Notebook: a helical minibinder against TerB

The target is the tellurite resistance protein TerB from Reichenbachiella; the sequence used may be a single domain of it.

Target sequence: MVKEQLKALAQLANSDGEIDERELRLIFRIGEAHGMDQTEVQKIIDHPGQLGNLKSLDEDDKFEFLYSIIQLMKIDDEIYNEEVLFCQQIAMKLGYGLGAVMEMYPHVHKNVVVREEKLRLKKKVREFLK

Starting binder, 87 residues: SEAEEEIREKIIFASILLEQLRGMSEIEEKLDFAEELESFLKSVIAKAKEAAKESGEPEVYRSRAEKAEKILAKVEKILAELRAEAQ

Computed backbone of the complex, before any changes:
Amino acid sequence: MVKEQLKALAQLANSDGEIDERELRLIFRIGEAHGMDQTEVQKIIDHPGQLGNLKSLDEDDKFEFLYSIIQLMKIDDEIYNEEVLFCQQIAMKLGYGLGAVMEMYPHVHKNVVVREEKLRLKKKVREFLK
Amino acid sequence: SEAEEEIREKIIFASILLEQLRGMSEIEEKLDFAEELESFLKSVIAKAKEAAKESGEPEVYRSRAEKAEKILAKVEKILAELRAEAQ
């Protein structure tokens, strides 16, 4: 689960060529925050594979993927540029417009899913799906 | 409050995305990005001003609106430059 989502981040970071140093640091921080050892994270970075066609996912799967990625990136209470940029890149590849991440991020929590809040988010961000 | 925190986070996001916008080189993509960011900022400003009317701490929300308005002004300047280039 965390490993699969971290693979997706590495695949995205690698899709433009090399994974840059800021992206590497973020991927390692996320892995550490979720209890992965550095060897596990390094294997993902070394062989990320190809990012699948995210636009072909149905709406429910697109939302679940984006929600999971945002939740994964919430390491602490600080907002980091790299987190925002990754989330935005993934949202764009899923077919979401600019506002989807910005509407979701404040309401996605690291360790808990509030079902009614998640359902409201899903309905709200539908308008950003292109 | 949760409303204040949400508005604060959205303004931080907008600042980061303004830097991304400035770094974009493809005019069509940059224009589309700037227009979306403009719309988002206008929504945040409206929400902050509405919250200021209902809040016991209206100066916090007015300060947030002012910060968002400064970001919006920068986005609108970029939009004007891009639209002039497209002609």
């Amino acid at each position: 689960m965390v490993k699969e989502q971290l693979k997706a981040l590495a695949q995205l970071a690698n899709s433009d060529g090399e994974i840059d140093e800021r992206e590497l640091r973020l991927i390692f921080r996320i892995g550490e925050a979720h209890g992965m050892d550095q060897t596990e994270v390094q294997k993902i970075i070394d062989h990320p594979g190809q990012l699948g066609n995210l636009k072909s996912l149905d709406e429910d799967d697109k939302f679940e993927f984006l929600y999971s990625i945002i939740q994964l990136m919430k390491i602490d209470d600080e907002i980091y540029n790299e987190e925002v940029l990754f989330c935005q890149q993934i949202a764009m590849k899923l077919g979401y417009g600019l506002g989807a991440v910005m509407e979701m991020y404040p309401h996605v929590h690291k360790n808990v899913v509030v079902r009614e809040e998640k359902l409201r988010l899903k309905k709200k961000v539908r308008e950003f799906l292109k | 409050s949760e409303a204040e925190e949400e508005i604060r986070e959205k303004i931080i996001f907008a600042s980061i995305l303004l830097e991304q916008l400035r770094g974009m080189s493809e005019i069509e993509e940059k224009l589309d990005f700037a227009e979306e960011l403009e719309s988002f900022l206008k929504s945040v400003i409206a929400k902050a001003k509405e919250a200021a009317k209902e809040s016991g701490e209206p100066e916090v929300y007015r300060s947030r609106a002012e910060k968002a308005e400064k970001i919006l002004a920068k986005v609108e300047k970029i939009l004007a430059e891009l639209r002039a280039e497209a002609q």

Structures and binding verdicts alike are computed: each verdict comes from a model's estimate of the interface, and nothing here is measured.

1. Mutant 1 carries two replacements in the starting binder, Q20→K on helix 1 and F40→H on helix 2. Q20 lies against the target's L85, and F40 rests on the target's M102. The pair ranks better than the starting binder in the predictions, so it becomes the working design. K20 still covers L85 and H40 still meets M102, so the listed contacts hardly change at either position. Both new side chains are more polar than a phenylalanine, which may suit the edge of an interface, but the two replacements arrive together and neither can be given the credit.

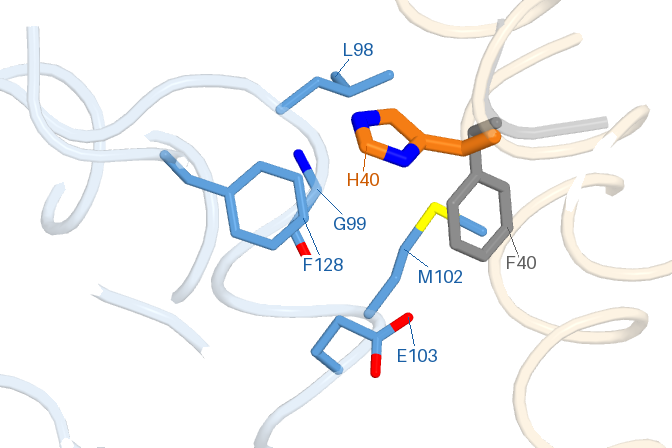
F40→H in close-up, with the old side chain in gray, the new one in orange and the target's L98, G99, M102, E103 and F128 in blue. Only one of the repeated predictions is pictured each time, with dashes for its possible hydrogen bonds; the discussion ignores those that don't recur across predictions.

2. The next mutant has one replacement, H40→Q, at the helix 2 position just altered. In the working design H40 touches only the target's M102. The predicted effect is positive and large, and Q40 is carried forward. The new side chain reaches L98, G99, M102 and F128 of the target. A likely reason is that glutamine is flexible and uncharged, so it can lie along a mixed surface of greasy side chains and glycine while keeping a polar end.

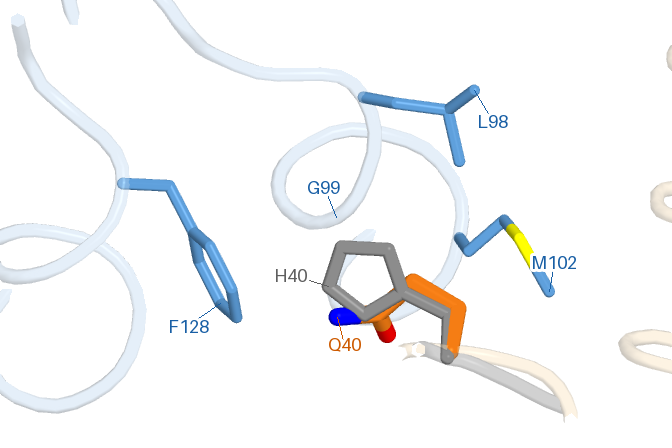
H40→Q in close-up, with the target's L98, G99, M102 and F128.

3. Here the replacement is L17→F, in the middle of helix 1. L17 sits among the target's V84, Q88, L98 and M102, a largely hydrophobic patch. The mutant is expected to be a stronger binder than the working design, by a clear margin, and takes its place. F17 keeps all four contacts and adds L85. Nearby, the binder's E9 now meets the target's Y105 instead of I79. The larger aromatic side chain probably fills more of the patch than leucine does.

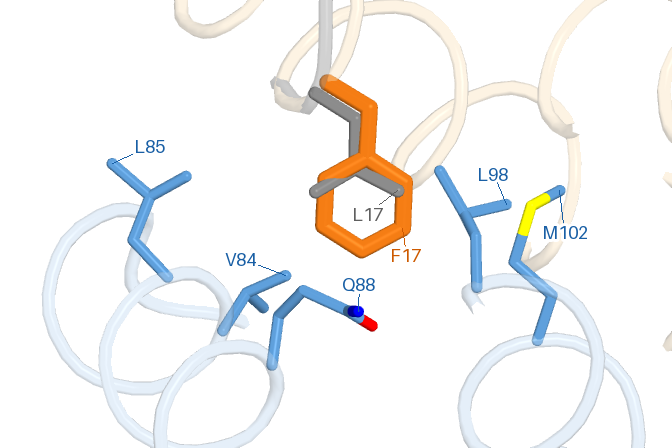
L17→F in close-up, with the target's V84, L85, Q88, L98 and M102.

4. Two replacements come together in this mutant: I12→M on helix 1 and F33→N on helix 2. I12 covers the target's I79, while F33 lies against the target's L98. The mutant ranks far worse, and the working design stays as it was. M12 still touches I79, but N33 has only a marginal contact with L98. The binder's F13 also loses I79, and its Q40 loses L98. Exchanging an aromatic side chain for a small polar one beside a leucine is a plausible cause, though I12→M may contribute and the pair doesn't separate them.

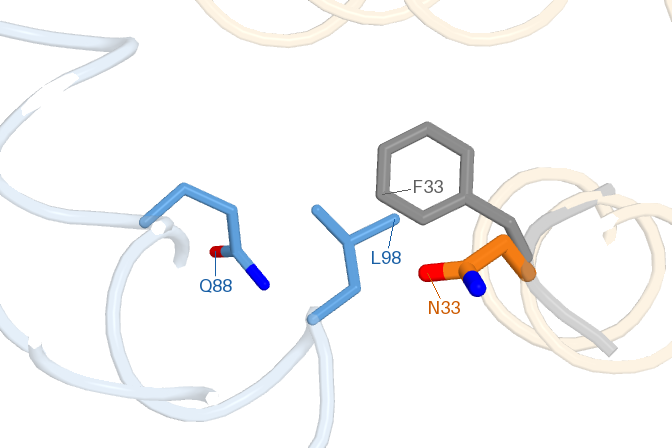
F33→N in close-up, with the target's Q88 and L98.

5. E9→R is the single replacement, near the start of helix 1. In the working design E9 touches the target's Y105. The predicted effect is strongly negative, and the replacement is dropped. R9 does find contacts, with the target's I79 and P106, but its neighbours shift: the binder's E6 and K10 both lose P106, and F13 exchanges V101 for P106. The likeliest reading is that this spot tolerates a negative charge much better than a positive one, since contact alone isn't lacking.

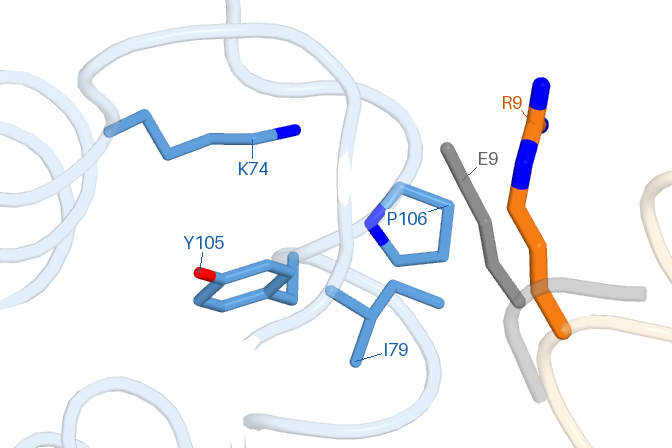
E9→R in close-up, with the target's K74, I79, Y105 and P106.

6. On helix 2, this mutant has L37→V. L37 rests on the target's L98. The mutant ranks level with the working design, which is therefore kept. V37 still covers L98, although the binder's Q40 no longer does. Both side chains are hydrophobic and differ little in size, which probably explains why the prediction hardly moves.

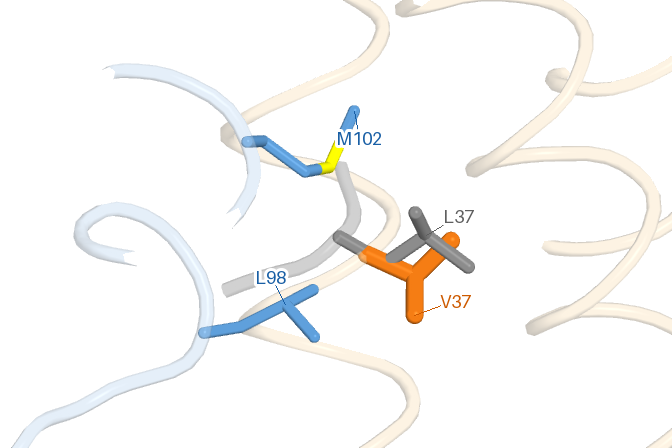
L37→V in close-up, with the target's L98 and M102.

7. This mutant pairs F17→V on helix 1 with F33→N on helix 2. F17 spans the target's V84, L85, Q88, L98 and M102, and F33 lies against L98. Together they are expected to make a much weaker binder, and neither is carried forward. V17 keeps only L98 from its five contacts, and N33 makes no more than slight contact with M92 and L98. The binder's Q40 also loses L98. Both replacements shrink a hydrophobic side chain over the same part of the target, so lost coverage is a reasonable explanation, but its division between the two positions is unknown.

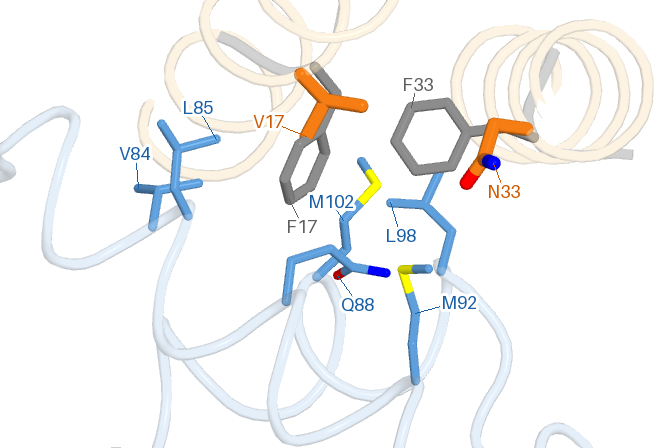
F17→V and F33→N in close-up, with the target's V84, L85, Q88, M92, L98 and M102.

8. Another pair follows, E9→R with F17→L, both on helix 1. Before the change, E9 touches the target's Y105 and F17 covers V84, L85, Q88, L98 and M102. The mutant ranks far worse and the working design stands. R9 now lies close to the target's K74, a like charge, while touching I79 and P106. L17 keeps V84, Q88 and L98 but gives up L85 and M102. Repulsion between R9 and K74 is a likely part of the problem. Since E9→R alone is already strongly unfavourable in mutant 5, the share due to F17→L can't be read from this result.

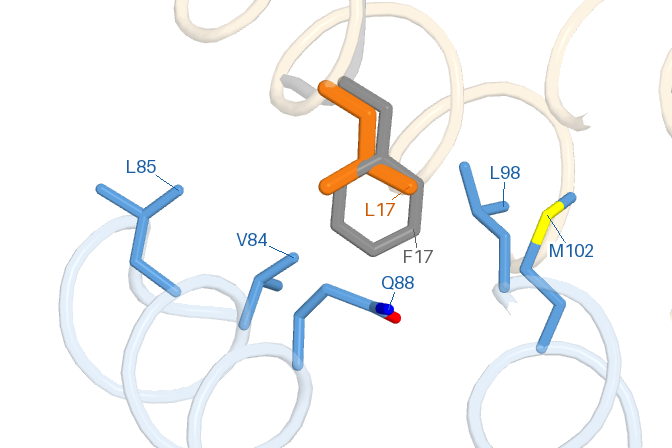
F17→L in close-up, with the target's V84, L85, Q88, L98 and M102.

9. F17→Q is tried alone, again at the centre of helix 1. The side chain being replaced touches the target's V84, L85, Q88, L98 and M102. The predicted effect is negative and large, so F17 is retained. Q17 holds on to L98 and M102 only. Elsewhere the binder's E9 moves from Y105 to I79 and P106, Q40 gains F128, and E36 loses G97. A polar side chain is probably a poor match for the hydrophobic residues around this position, and here no second replacement clouds the reading.

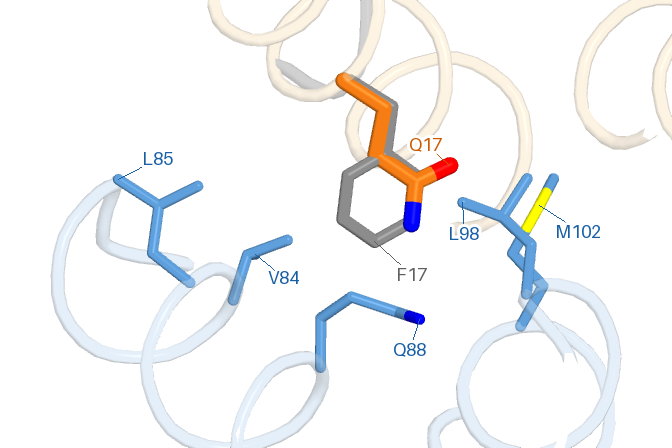
F17→Q in close-up, with the target's V84, L85, Q88, L98 and M102.

10. The single replacement is E9→K. As before, E9 starts out in contact with the target's Y105. This mutant is expected to be a weaker binder, plainly so, though the fall is smaller than the one predicted for E9→R. The working design is unchanged. K9 contacts the target's I79 and P106 and comes close to K74. Two lysines near each other repel, which fits the idea that a positive charge is unwelcome here.

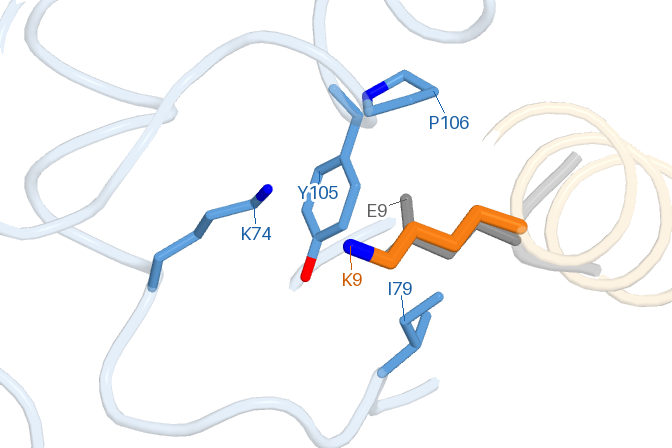
E9→K in close-up, with the target's K74, I79, Y105 and P106.

11. F17→Y and K20→Q are made together on helix 1. F17 has its usual five contacts, with the target's V84, L85, Q88, L98 and M102, and K20 lies on L85. The mutant ranks about even with the working design, and the replacements aren't adopted. Y17 keeps V84, Q88, L98 and M102, loses L85, and forms a hydrogen bond to Q88. Q20 still touches L85. Tyrosine keeps the aromatic ring, which probably accounts for position 17 accepting it, although a small gain at one position could be hiding a small loss at the other.

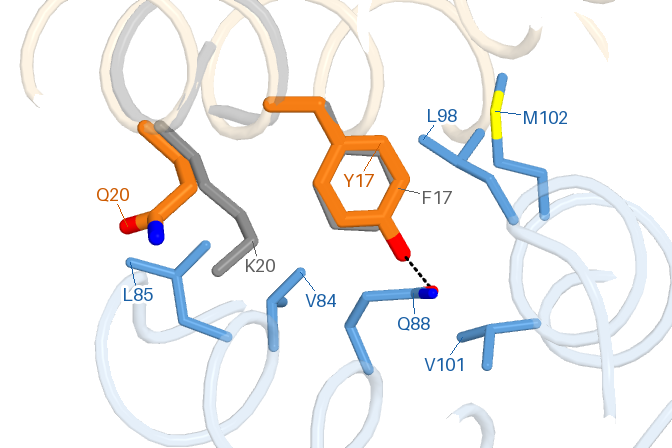
F17→Y and K20→Q in close-up, with the target's V84, L85, Q88, L98, V101 and M102.

12. K20→P is the only replacement in this mutant. K20 rests on the target's L85. The prediction shows no real change, so K20 stays. P20 also touches L85; the binder's K10 and F33 gain contacts with E103 and Q88 of the target, while Q40 loses L98. The side chain at position 20 seems to matter little to the modelled interface. Proline usually disfavours a helix, however, and the contacts say nothing about that cost, so the level result is a weak argument for using it.

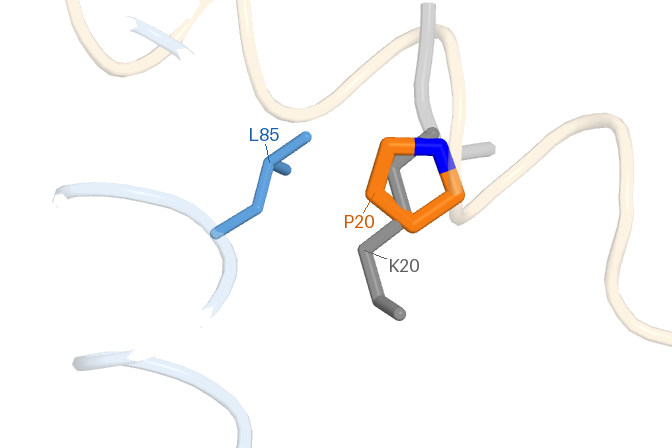
K20→P in close-up, with the target's L85.

13. Two methionines enter helix 1 together, F13→M and K20→M. F13 touches the target's I79, V84, V101, M102 and Y105, and K20 touches L85. Again the mutant ranks about the same, and the working design is kept. M13 retains V84, M102 and Y105, gains P106, and loses I79 and V101. M20 covers L85 and Q88. Methionine is hydrophobic and flexible, so it may replace much of what F13 provides, but an offsetting effect from K20→M can't be excluded.

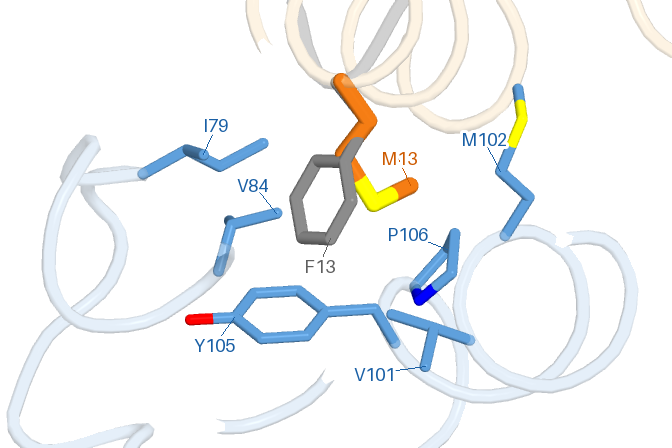
F13→M in close-up, with the target's I79, V84, V101, M102, Y105 and P106.

14. This mutant combines E6→M and I12→M, both on helix 1. E6 touches the target's P106 and forms a hydrogen bond to H107, but it also sits near E103, a like charge. I12 covers I79. The pair ranks worse, and neither replacement is kept. M6 still meets P106 and H107, without the hydrogen bond, and M12 still meets I79, while the binder's F13 loses I79. The lost hydrogen bond is one possible cause, but the contacts don't settle which replacement does the harm.

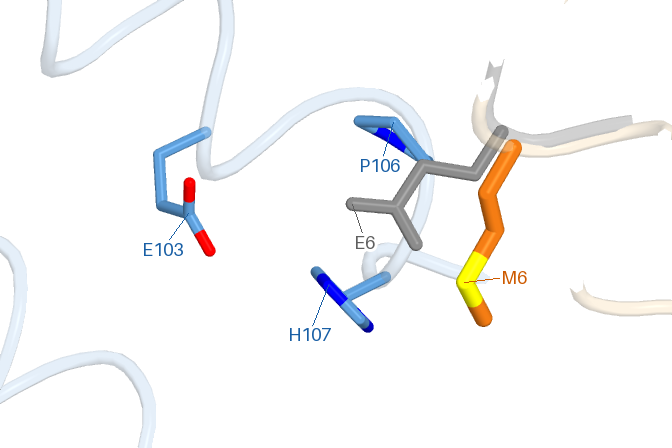
E6→M in close-up, with the target's E103, P106 and H107.

15. Position 6 is changed alone, E6→A. The glutamate has the same surroundings as in mutant 14: P106, the hydrogen bond to H107, and the nearby charge of E103, all on the target. The predicted binding is essentially unchanged, and the working design remains E6. A6 touches only P106. Losing the hydrogen bond may be balanced by removing the glutamate from near E103. This also makes the lost hydrogen bond an unlikely full explanation for mutant 14.

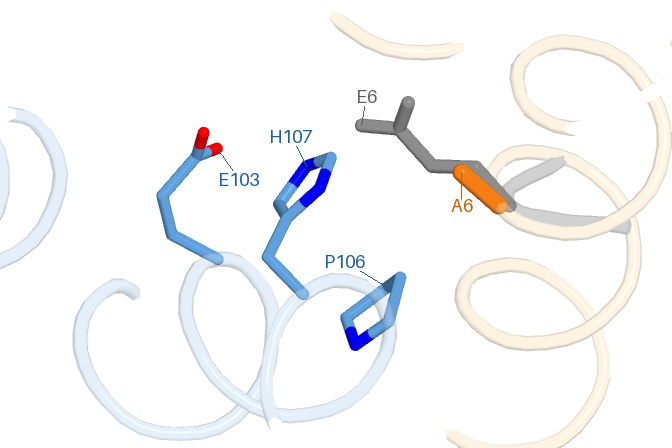
E6→A in close-up, with the target's E103, P106 and H107.

16. E9→H on helix 1 is paired with F33→N on helix 2. E9 touches the target's Y105, and F33 lies on L98. The mutant ranks far worse and is set aside. H9 contacts I79 and P106, whereas N33 has only a faint contact with L98. The binder's K10 loses P106, F17 loses L85 and Q40 loses L98. Weaker hydrophobic cover over L98 is a likely contributor, but the effect of E9→H on its own stays unknown.

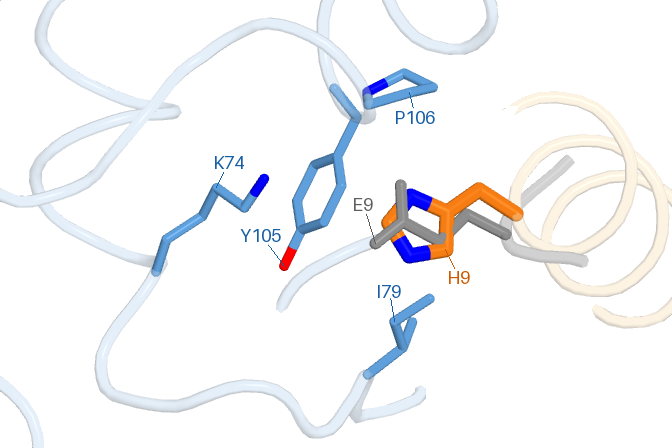
E9→H in close-up, with the target's K74, I79, Y105 and P106.

17. A14→R places a long, charged side chain on helix 1. A14 is small and only grazes the target's M102. The predicted effect is strongly negative, and A14 is retained. The model doesn't place R14 with any confidence, so no new contacts can be described. The probable reason is size, perhaps with charge adding to it: there seems to be little room for arginine where alanine sits so near the target.

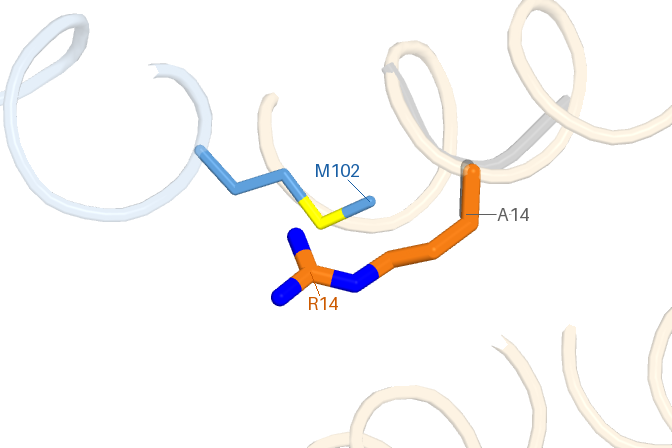
A14→R in close-up, with the target's M102.

18. The replacement is I12→V, on helix 1. I12 rests on the target's I79. This mutant ranks about the same as the working design, which is not replaced. V12 keeps the contact with I79. The two side chains are both branched and hydrophobic and differ only slightly in size, so a level result is unsurprising.

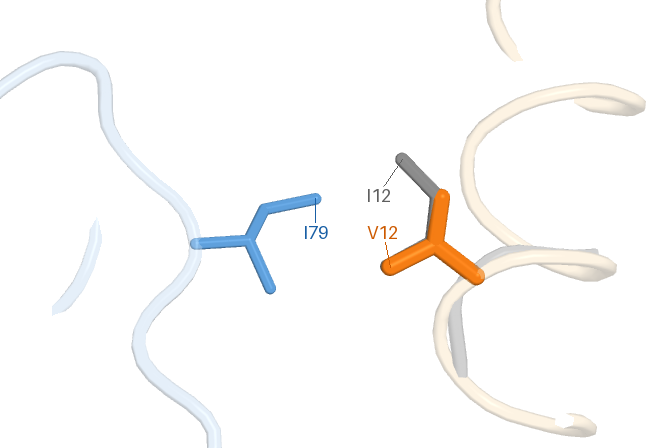
I12→V in close-up, with the target's I79.

The best design overall is mutant 3. It differs from the starting binder by L17→F, Q20→K and F40→Q, and it ranks far better in the predictions.

Final binder: SEAEEEIREKIIFASIFLEKLRGMSEIEEKLDFAEELESQLKSVIAKAKEAAKESGEPEVYRSRAEKAEKILAKVEKILAELRAEAQ

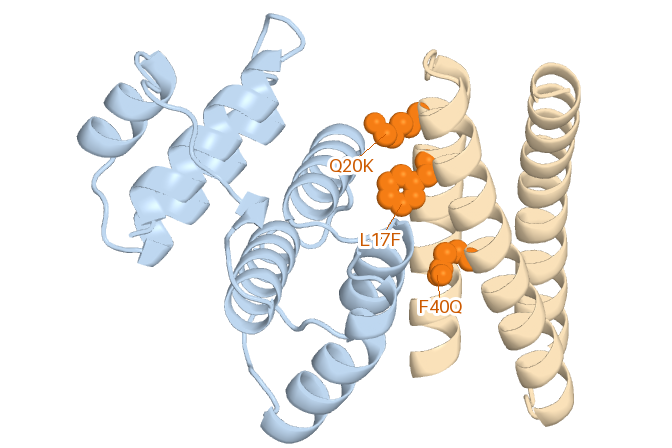
The whole final complex, with the target in pale blue, the binder in pale orange and the side chains that differ from the start as orange spheres.

What this target wants from a binder

The predictions favor a hydrophobic face on helix 1, laid over the target's I79, V84, L85, L98 and M102. Position 17 is its best-tested part. Phenylalanine ranks above leucine there, and glutamine alone is strongly unfavourable. Tyrosine holds level, though alongside K20→Q, so an aromatic side chain looks like the right choice. Position 12 accepts isoleucine or valine over I79; methionine appears only in pairs that rank worse. Position 13 carries phenylalanine, and methionine may serve, with the doubt that it was tried beside another replacement. I16, which covers N81, V84 and L85, is never varied, so its importance is only suggested by its contacts.

On helix 2, F33 and L37 both cover the target's L98. Valine can stand in for L37. Asparagine at position 33 is best avoided: all three mutants containing it rank far worse, although each has a second replacement too. At position 40, glutamine is clearly preferred to histidine.

Charge needs care around the edges. Position 9 favors glutamate, while lysine and arginine, near the target's K74, are predicted to weaken binding. K10 forms a salt bridge with the target's E103. E36 forms one with K130, and its side chain also makes a hydrogen bond to the backbone of L98. Neither K10 nor E36 is tested by replacement, so keeping them is the cautious choice.

Some positions leave room for other needs. Position 6 accepts alanine, and position 20 accepts several side chains, though proline there carries a risk to the helix. Position 14 should stay small, since arginine is strongly disfavoured.